Substitutions in a Nanobody Against Spiroplasma General Stress Protein 13

The target is general stress protein 13 from Spiroplasma, shown as a chain that may be only one domain of the full protein. Its sequence resembles the S1 domain, a small barrel of strands that often binds RNA. The binder is a nanobody, a single antibody domain that grips mostly through three variable loops, CDR1, CDR2 and CDR3. Residues are numbered sequentially along each chain shown.

Target sequence: MYDKNNKIIVKITNITPYGAFCRAERADGLIHISEVSDYFVKDIKDFFDIGDEIEVDVLDFNIVRKHLKLSYKNCHPELLKNDDKEIQEIKTAFQNLNKKQNKTDNIENINKINENE

Starting nanobody: EVQLVESGGGLVEAGGSLRLSCVASGLYSSLKIMAWFRQVPGQEREFVSHILWKVGPAYYADSVKGRFTISRDNAKNAMYLQMNELKPDDTAVYYCAATKRNPAPGTGAEDYDFWGQGTQVTVSS

A model of the two together, with the target as the first chain:
């Protein structure tokens, strides 16, 4: 589903100086250069190659055009400045605890996840 | 195709420091992410830290943030983990890992394609 703030896997189909074009299962999308990193991006090809399958955050989905606006940096807190970095680090830690829970169901792990919320 | 060799493990007292090294060889130019994992016997490998290989930014597990620093030396094709203020709970085998894929930070070991042999870190109280 392409709801805002969902994380999805996309395939890089083309790289330009202003962004990386992507394909998802039912839509095309763009990672604008400003969504690659909050820090200076010398070359988008330092981050991606054509054909790469990467995890991205959905910023917006135009249902009529079937076009996604995507963020790479929202999946990588190390590429965000201050306040955004802290928020995404919390979200990433929560997602990783959920993945552990799915692999090794354990009552103590469930309690730890609740504690982190 | 990519070989990773760790070094720098050992025995250290609580509060002490160690620096781990991981040297990459082979077809390492296509690597996207390098990471450190650790493992206590009977448990799954635990994510410690990763570095975006070409661009440099790093991400840390909460349990080591502020105490551990990952870095890269391009000239030596080496990744380091500076471990400060070590605790007995940091005792584990530490593994260097790498991937040509682009997994999210803190994902599990299954997202990494290449692994070193591991180096033992033991922190005594």
């Amino acid at each position: 589903m392409y709801d805002k703030n969902n994380k999805i896997i996309v395939k890089i189909t083309n790289i330009t100086p202003y962004g990386a074009f992507c394909r998802a299962e039912r839509a095309d999308g763009l990672i604008h250069i400003s969504e690659v990193s909050d820090y200076f991006v010398k070359d988008i090809k330092d981050f991606f190659d054509i054909g790469d399958e990467i995890e991205v955050d959905v910023l917006d989905f135009n249902i009529v055009r079937k076009h996604l606006k995507l963020s790479y940096k929202n999946c990588h807190p190390e590429l965000l400045k201050n306040d955004d970095k802290e928020i995404q680090e919390i979200k990433t830690a929560f997602q990783n605890l959920n993945k552990k829970q799915n692999k090794t169901d354990n009552i103590e792990n469930i309690n730890k996840i609740n504690e982190n919320e | 195709e990519v070989q990773l060799v760790e070094s720098g493990g050992g025995l250290v007292e609580a509060g002490g420091s160690l620096r781990l090294s991981c040297v990459a060889s082979g077809l390492y130019s296509s690597l996207k992410i390098m990471a450190w994992f650790r493992q206590v016997p009977g448990q799954e490998r635990e994510f410690v830290s990763h570095i975006l290989w070409k661009v440099g930014p790093a991400y840390y597990a909460d349990s080591v943030k502020g105490r551990f620093t990952i870095s890269r030396d391009n000239a030596k094709n080496a990744m380091y983990l500076q471990m400060n203020e070590l605790k007995p709970d940091d005792t584990a085998v530490y593994y260097c890992a790498a991937t040509k894929r682009n997994p999210a930070p803190g994902t599990g070991a299954e997202d990494y394609d290449f692994w070193g042999q591991g180096t033992q870190v033991t922190v005594s109280s």

The site on the target mixes acid and grease. Asp46, Asp49, Asp52, Glu53, Glu55 and Glu78 give it a strongly negative character, with Lys45 as a positive exception. Between them lie nonpolar or aromatic side chains: Phe47, Phe48, Ile54, Tyr72, Pro77 and Leu79, with Cys75 and His76 close by. Helices, strands and loops all contribute.

Every structure and every outcome described here is computed, not measured, so whether any of these nanobodies really binds is unknown. The starting design is the first baseline, and its placement on the target cannot be modelled with confidence. Its contacts are therefore unknown, and explanations that rest on it are tentative.

The first variant carries Leu52Asn, in CDR2. It is predicted to bind worse than the starting design, which stays the baseline. Neither version has a reliable pose, so no contact accounts for the drop. One possible reason is that asparagine is polar and gives up the nonpolar surface that leucine can offer to a greasy patch.

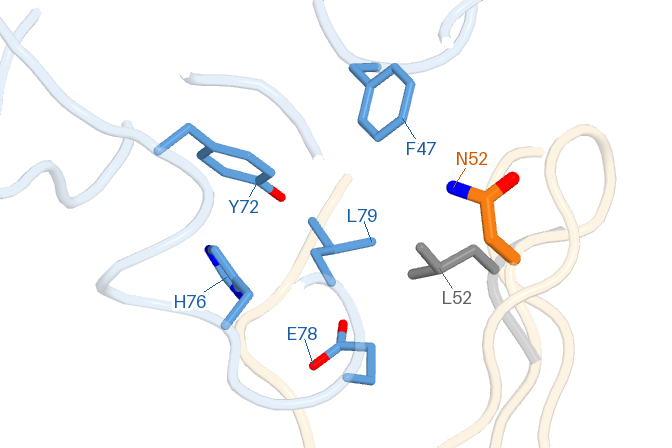
Leu52Asn, with the old side chain in gray, the new one in orange and the target's Phe47, Tyr72, His76, Glu78 and Leu79 in blue. The close-ups each come from a single predicted structure, whose polar contacts are dashed; the text follows the consensus of the predictions, so the two can differ.

The next substitution is Thr107Val, in CDR3. The variant is predicted to bind about as well as the baseline, which is kept. Valine is close to threonine in size but lacks its hydroxyl group. In the variant's model, Val107 forms no lasting contact with the target, which would fit a change that matters little.

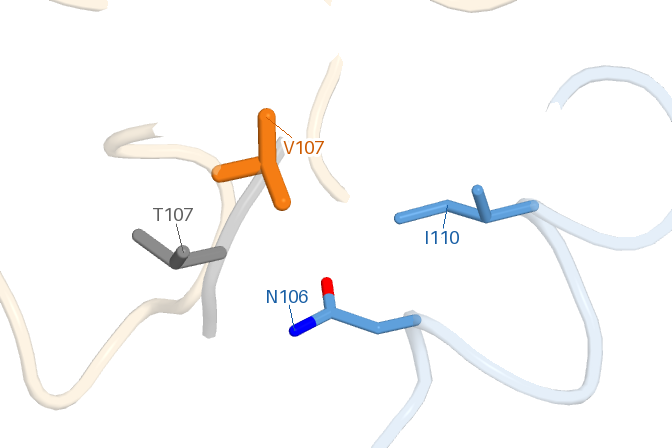
Thr107Val, with the earlier binder superimposed and the target's Asn106 and Ile110 shown.

Position 52 in CDR2 changes again, this time by Leu52Gln. The variant is predicted to bind worse, and the starting design remains the baseline. Glutamine is closer to leucine in length than asparagine is, yet it is still polar, so the loss of a nonpolar side chain is again a plausible cause. Without a dependable pose before or after, that stays an inference.

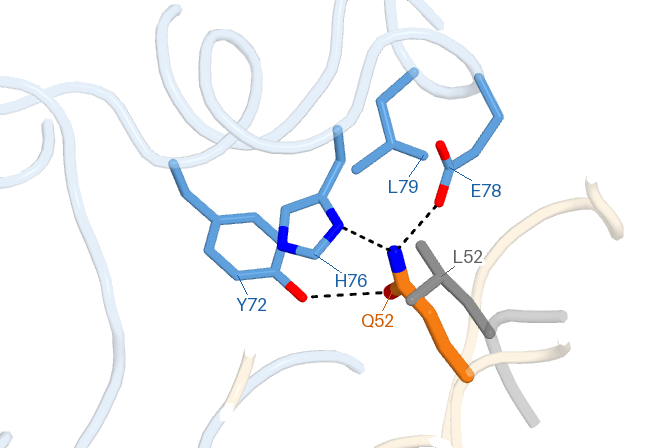
Leu52Gln beside the target's Tyr72, His76, Glu78 and Leu79.

Lys54Phe replaces a positive side chain in CDR2 with a large aromatic one. It is predicted to bind worse, so lysine is retained in the baseline. No trustworthy contacts exist for either residue. The loss of a positive charge that could suit this acidic target surface may contribute.

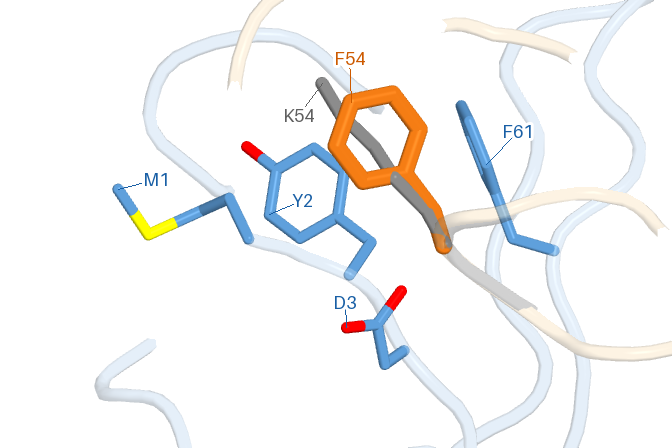
Lys54Phe, with the earlier binder superimposed and the target's Met1, Tyr2, Asp3 and Phe61 shown.

Two substitutions come together in the following variant: Ala58Arg in CDR2 and Asn102Tyr in CDR3. The pair is predicted to bind worse, and neither is carried forward. Both add bulk, and arginine also adds positive charge. Neither the baseline nor the variant settles into a clear pose, so the contacts do not explain the result, and the two effects cannot be separated.

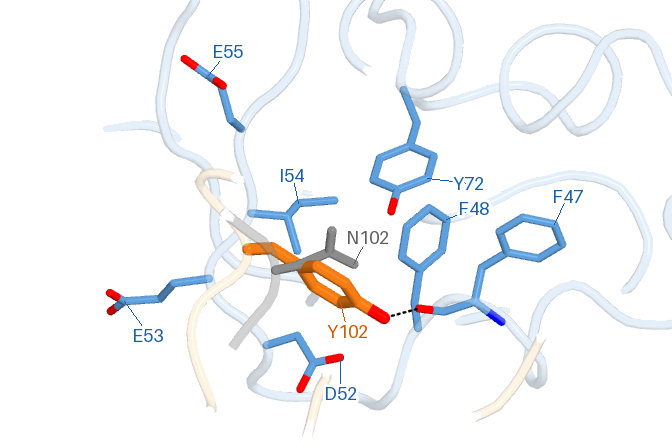
Asn102Tyr near the target's Phe47, Phe48, Asp52, Glu53, Ile54, Glu55 and Tyr72.

In Val55Asn, a nonpolar CDR2 side chain becomes a polar one of similar size. The variant is predicted to bind worse, and valine stays in the baseline. The likeliest simple reason is lost nonpolar character, although the uncertain models show no specific contact being broken.

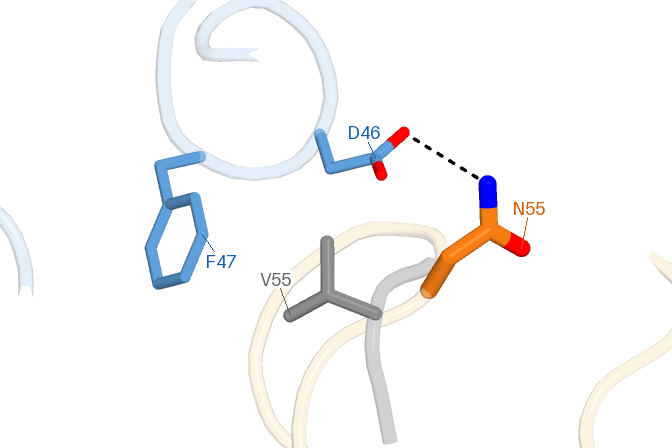
Val55Asn beside the target's Asp46 and Phe47.

Asn102Tyr returns in the next variant, now joined by Tyr59Gln in CDR2. This combination is also predicted to bind worse, and the baseline does not change. One substitution adds an aromatic ring in CDR3 while the other removes one from CDR2. With no firm pose on either side, the blame cannot be assigned to one of them.

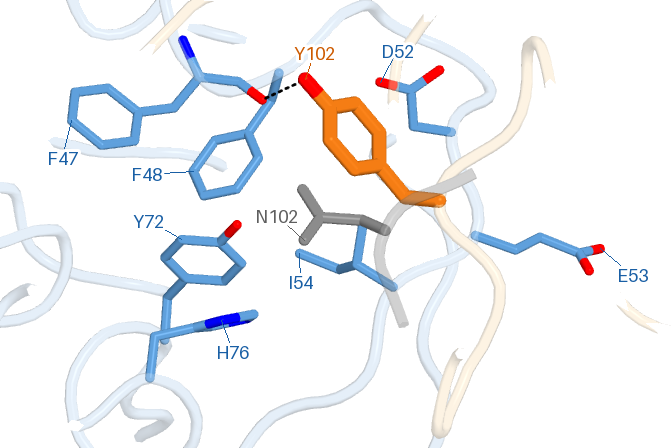
Asn102Tyr near the target's Phe47, Phe48, Asp52, Glu53, Ile54, Tyr72 and His76.

Leu52Lys in CDR2 is then paired with Glu110Pro in CDR3. The variant is predicted to bind worse, and both original residues are kept. Lysine might be expected to suit an acidic surface, but it also replaces a nonpolar side chain, while the second change removes a negative charge and introduces a rigid proline. The models give no reliable contacts with which to weigh these effects.

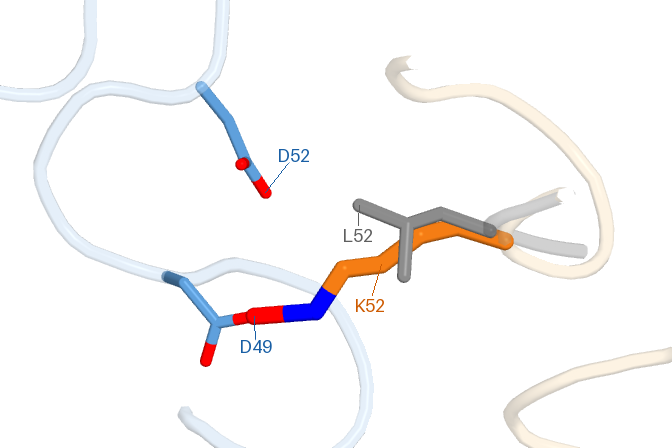
Leu52Lys, with the earlier binder superimposed and the target's Asp49 and Asp52 shown.

Another pair consists of His50Tyr in CDR2 and Pro105Thr in CDR3. It is predicted to bind worse, so the starting design is still the baseline. Tyrosine is larger than histidine, and threonine is more polar and less rigid than proline. Either change could matter, but the contacts remain unresolved and offer no explanation.

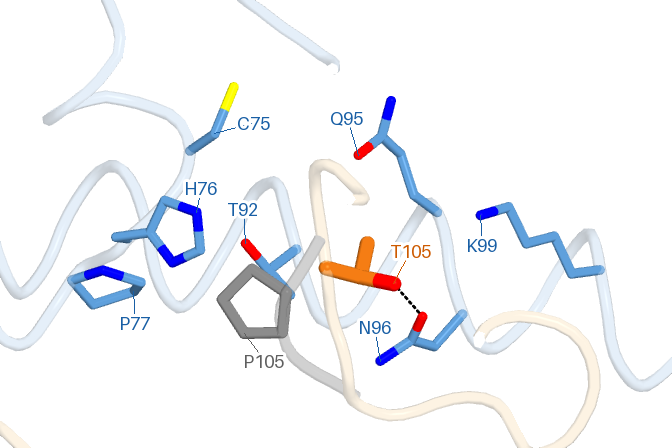
Pro105Thr near the target's Cys75, His76, Pro77, Thr92, Gln95, Asn96 and Lys99.

Val55Pro in CDR2 and Asn102Arg in CDR3 are tried together next. The variant is predicted to bind worse, and neither substitution is retained. The arginine brings a positive charge to an acidic target, which evidently does not rescue the combination. Proline may stiffen CDR2 unfavorably, but without a confident pose this cannot be told apart from an effect at position 102.

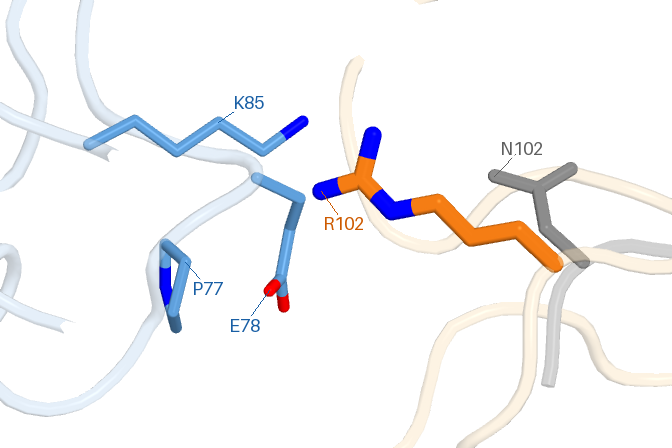
Asn102Arg, with the earlier binder superimposed and the target's Pro77, Glu78 and Lys85 shown.

Tyr59Leu, in CDR2, exchanges a large aromatic side chain for a smaller, purely nonpolar one. It is predicted to bind better, and this variant becomes the new baseline. The tyrosine had no dependable contacts, whereas Leu59 is modelled packing against the target's Glu78. The smaller side chain may simply fit better here, resting on the nonpolar part of the glutamate.

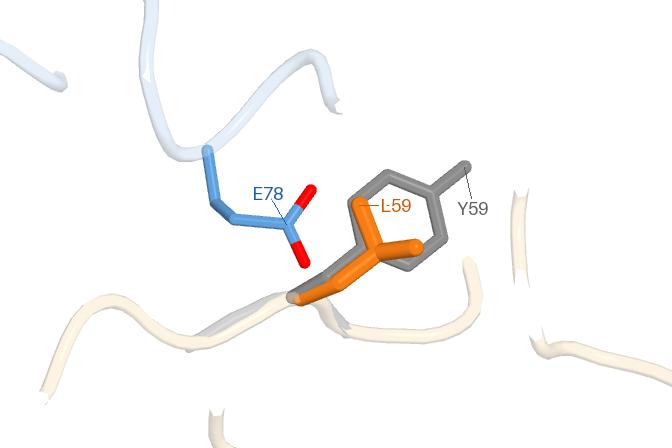
Tyr59Leu, with the earlier binder superimposed and the target's Glu78 shown.

On this Leu59 baseline, Ala104Pro changes the middle of CDR3. The variant is predicted to bind far worse, and alanine is kept. In the baseline, Ala104 lies against the target's Glu55 and Cys75; with proline, the confident placement disappears. Proline is bulkier and more rigid than alanine, and the loop may be unable to adapt to it.

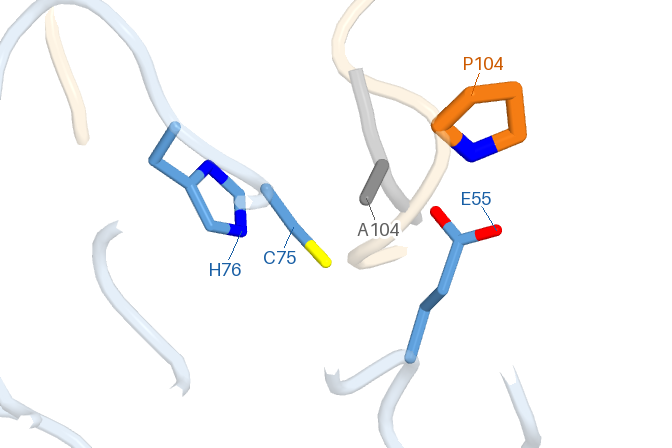
Ala104Pro beside the target's Glu55, Cys75 and His76.

Pro103Val and Ala104Val alter two neighboring CDR3 residues at once. Together they are predicted to bind worse, and the Leu59 design remains the baseline. Pro103 only grazes the target's His76, while Ala104 packs against Glu55 and Cys75. Neither valine has a dependable contact. Added bulk at position 104 is a possible cause, but this pair does not isolate it.

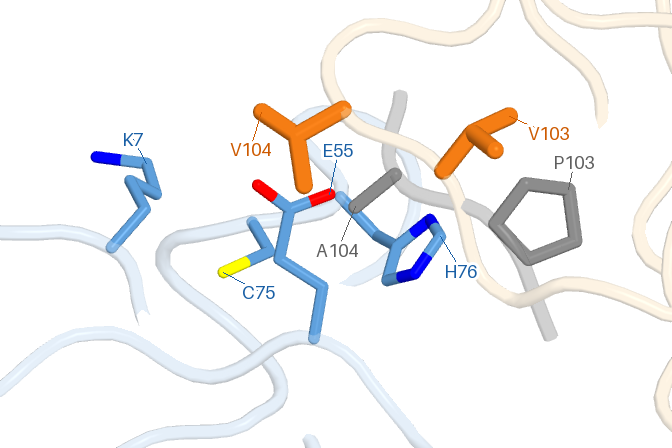
Pro103Val and Ala104Val near the target's Lys7, Glu55, Cys75 and His76.

The next variant combines Leu52Ile in CDR2 with Pro103Ala in CDR3. It is predicted to bind worse, and the baseline is unchanged. Leu52 packs against the target's Glu78 and Leu79, and Pro103 has a slight contact with His76; the variant has no reliable pose in which to find replacements. Isoleucine is as nonpolar as leucine but differently branched, so a poorer fit is possible, though the change at 103 may share the blame.

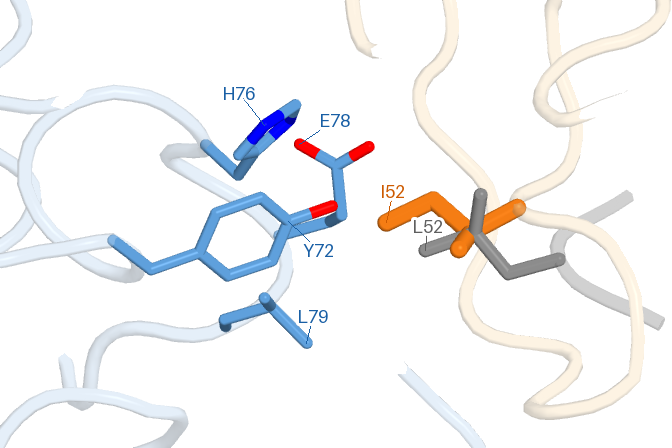
Leu52Ile beside the target's Tyr72, His76, Glu78 and Leu79.

Asn102Gly removes the whole side chain at a position in CDR3. The variant is predicted to bind better, and it replaces the Leu59 design as the baseline. Asn102 had packed against the target's Ile54 and Tyr72 and formed a hydrogen bond with Tyr72. Gly102 gives these up, but its backbone hydrogen-bonds with the backbones of Glu53 and Glu55. The absence of a side chain may let the two backbones come closer.

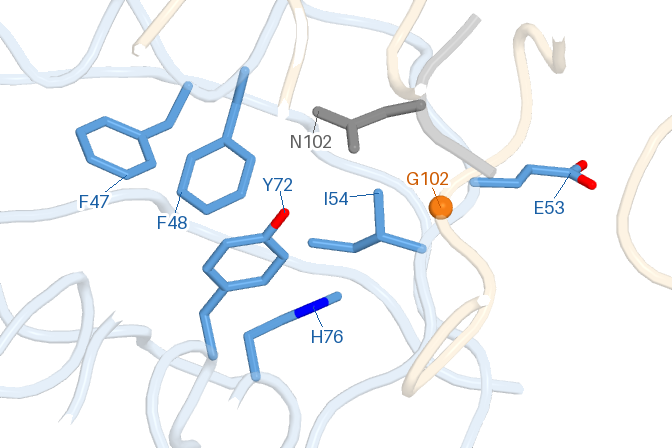
Asn102Gly near the target's Phe47, Phe48, Glu53, Ile54, Tyr72 and His76.

With Gly102 in place, Ala104Pro is tested once more in CDR3. The variant is predicted to bind far worse, and alanine again stays. Ala104 now does more in the baseline: its backbone hydrogen-bonds to the target's Lys7 and Glu55, and it still packs against Glu55 and Cys75. None of this can be placed confidently with proline, whose rigidity may be incompatible with this part of the loop.

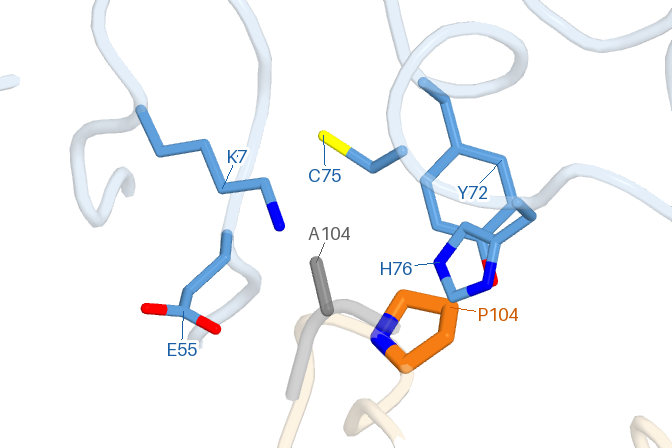
Ala104Pro, superimposed on the earlier pose, with the target's Lys7, Glu55, Tyr72, Cys75 and His76 shown.

Leu59Ile in CDR2 is joined by Pro105Ile in CDR3. The pair is predicted to bind far worse, so the design with Leu59 and Gly102 remains the baseline. The contacts at stake look small: Leu59 lightly meets the target's Pro77 and Glu78, and Pro105 lightly meets Lys7, Cys75 and His76. They hardly account for so large a loss, and the variant's unreliable pose does not show which substitution matters more.

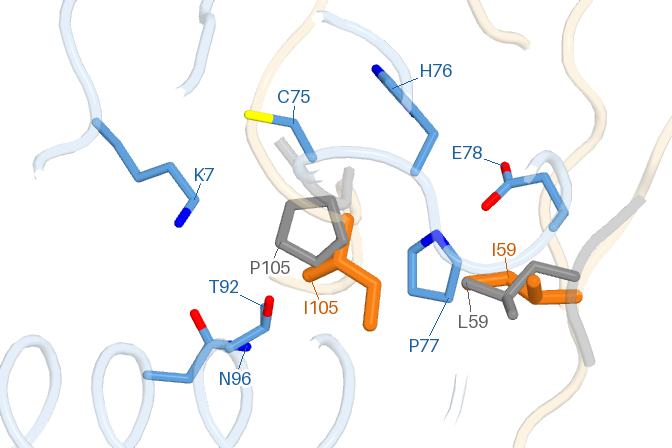
Leu59Ile and Pro105Ile near the target's Lys7, Cys75, His76, Pro77, Glu78, Thr92 and Asn96.

Leu52Trp in CDR2 comes together with Ala104Asn in CDR3. This variant is predicted to bind better and becomes the baseline. Where Leu52 packed against the target's Glu78 and Leu79, Trp52 also covers Phe47, Tyr72 and His76 and hydrogen-bonds to Glu78. At 104, alanine's backbone hydrogen bonds to Lys7 and Glu55 and its packing against Glu55 and Cys75 give way to an asparagine side chain that hydrogen-bonds to the backbones of Glu53 and Glu55 and packs against Ile54. The whole pose shifts as well. The binder's Lys32, in CDR1, loses its salt bridge with Asp52 but now packs on Asp46, Phe47 and Phe48, while Gly102 loses its backbone pairing with Glu53 and Glu55. The broad aromatic surface of tryptophan is a likely contributor, but the two substitutions are not tested apart.

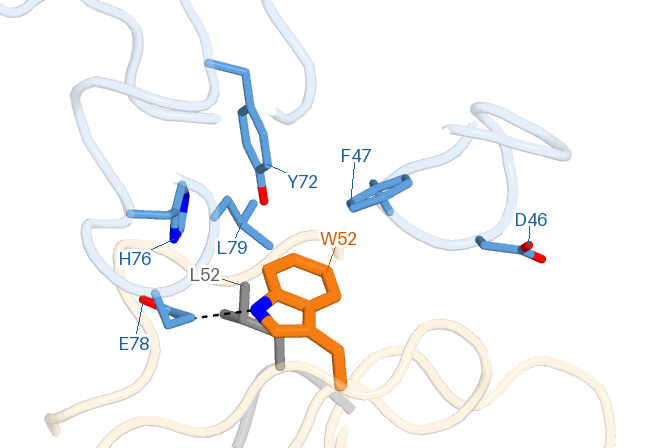
Leu52Trp beside the target's Asp46, Phe47, Tyr72, His76, Glu78 and Leu79.

This last variant is the best design overall and is predicted to bind far better than the starting nanobody. It carries four substitutions, Leu52Trp, Tyr59Leu, Asn102Gly and Ala104Asn, and its modelled interface is confident.

Final nanobody: EVQLVESGGGLVEAGGSLRLSCVASGLYSSLKIMAWFRQVPGQEREFVSHIWWKVGPALYADSVKGRFTISRDNAKNAMYLQMNELKPDDTAVYYCAATKRGPNPGTGAEDYDFWGQGTQVTVSS

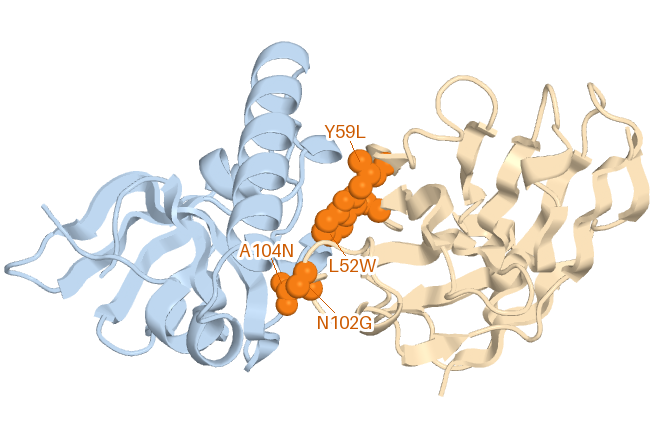
The whole final complex, with the target in pale blue, the nanobody in pale orange and the side chains that differ from the start as orange spheres.

What this target appears to want is a binder that covers its greasy patches while answering its acidic residues. The predictions favor a broad aromatic side chain at position 52, where tryptophan spans Phe47, Tyr72, His76, Glu78 and Leu79. Asparagine and glutamine each do worse there on their own; lysine and isoleucine also do worse, but alongside other changes. Tryptophan's own benefit is likewise uncertain, because it arrived with Asn104.

At position 59 the predictions favor leucine, whose gain over tyrosine is seen in isolation and which packs on Glu78. Glutamine and isoleucine fare poorly there, though only in pairs. Nearby, Val55 packs on Asp46 and Phe47, and replacing it with polar asparagine is unfavorable; proline there is tested only in a pair. Pro57, never varied, packs on Glu78 and Leu79.

Positive charge has a place at the acidic edge. In the final model, Lys32 forms a salt bridge with Asp49, hydrogen-bonds to the backbone of Lys45 and packs on Asp46, Phe47 and Phe48. Lys54 packs on Asp46, and phenylalanine in its place is predicted to be worse. His50 packs on and hydrogen-bonds to Glu78; tyrosine there does worse, but only together with a change at 105.

In CDR3, the predictions favor glycine at 102, which improves on asparagine by itself and in the final pose makes a backbone hydrogen bond to Asp52. Tyrosine and arginine do poorly there, always in company. At 104, a small polar asparagine can reach the backbones of Glu53 and Glu55, although its separate value is untested. Proline at 104 is the clearest thing to avoid, being far worse alone on two different baselines. Position 107 seems tolerant, since valine there changes little.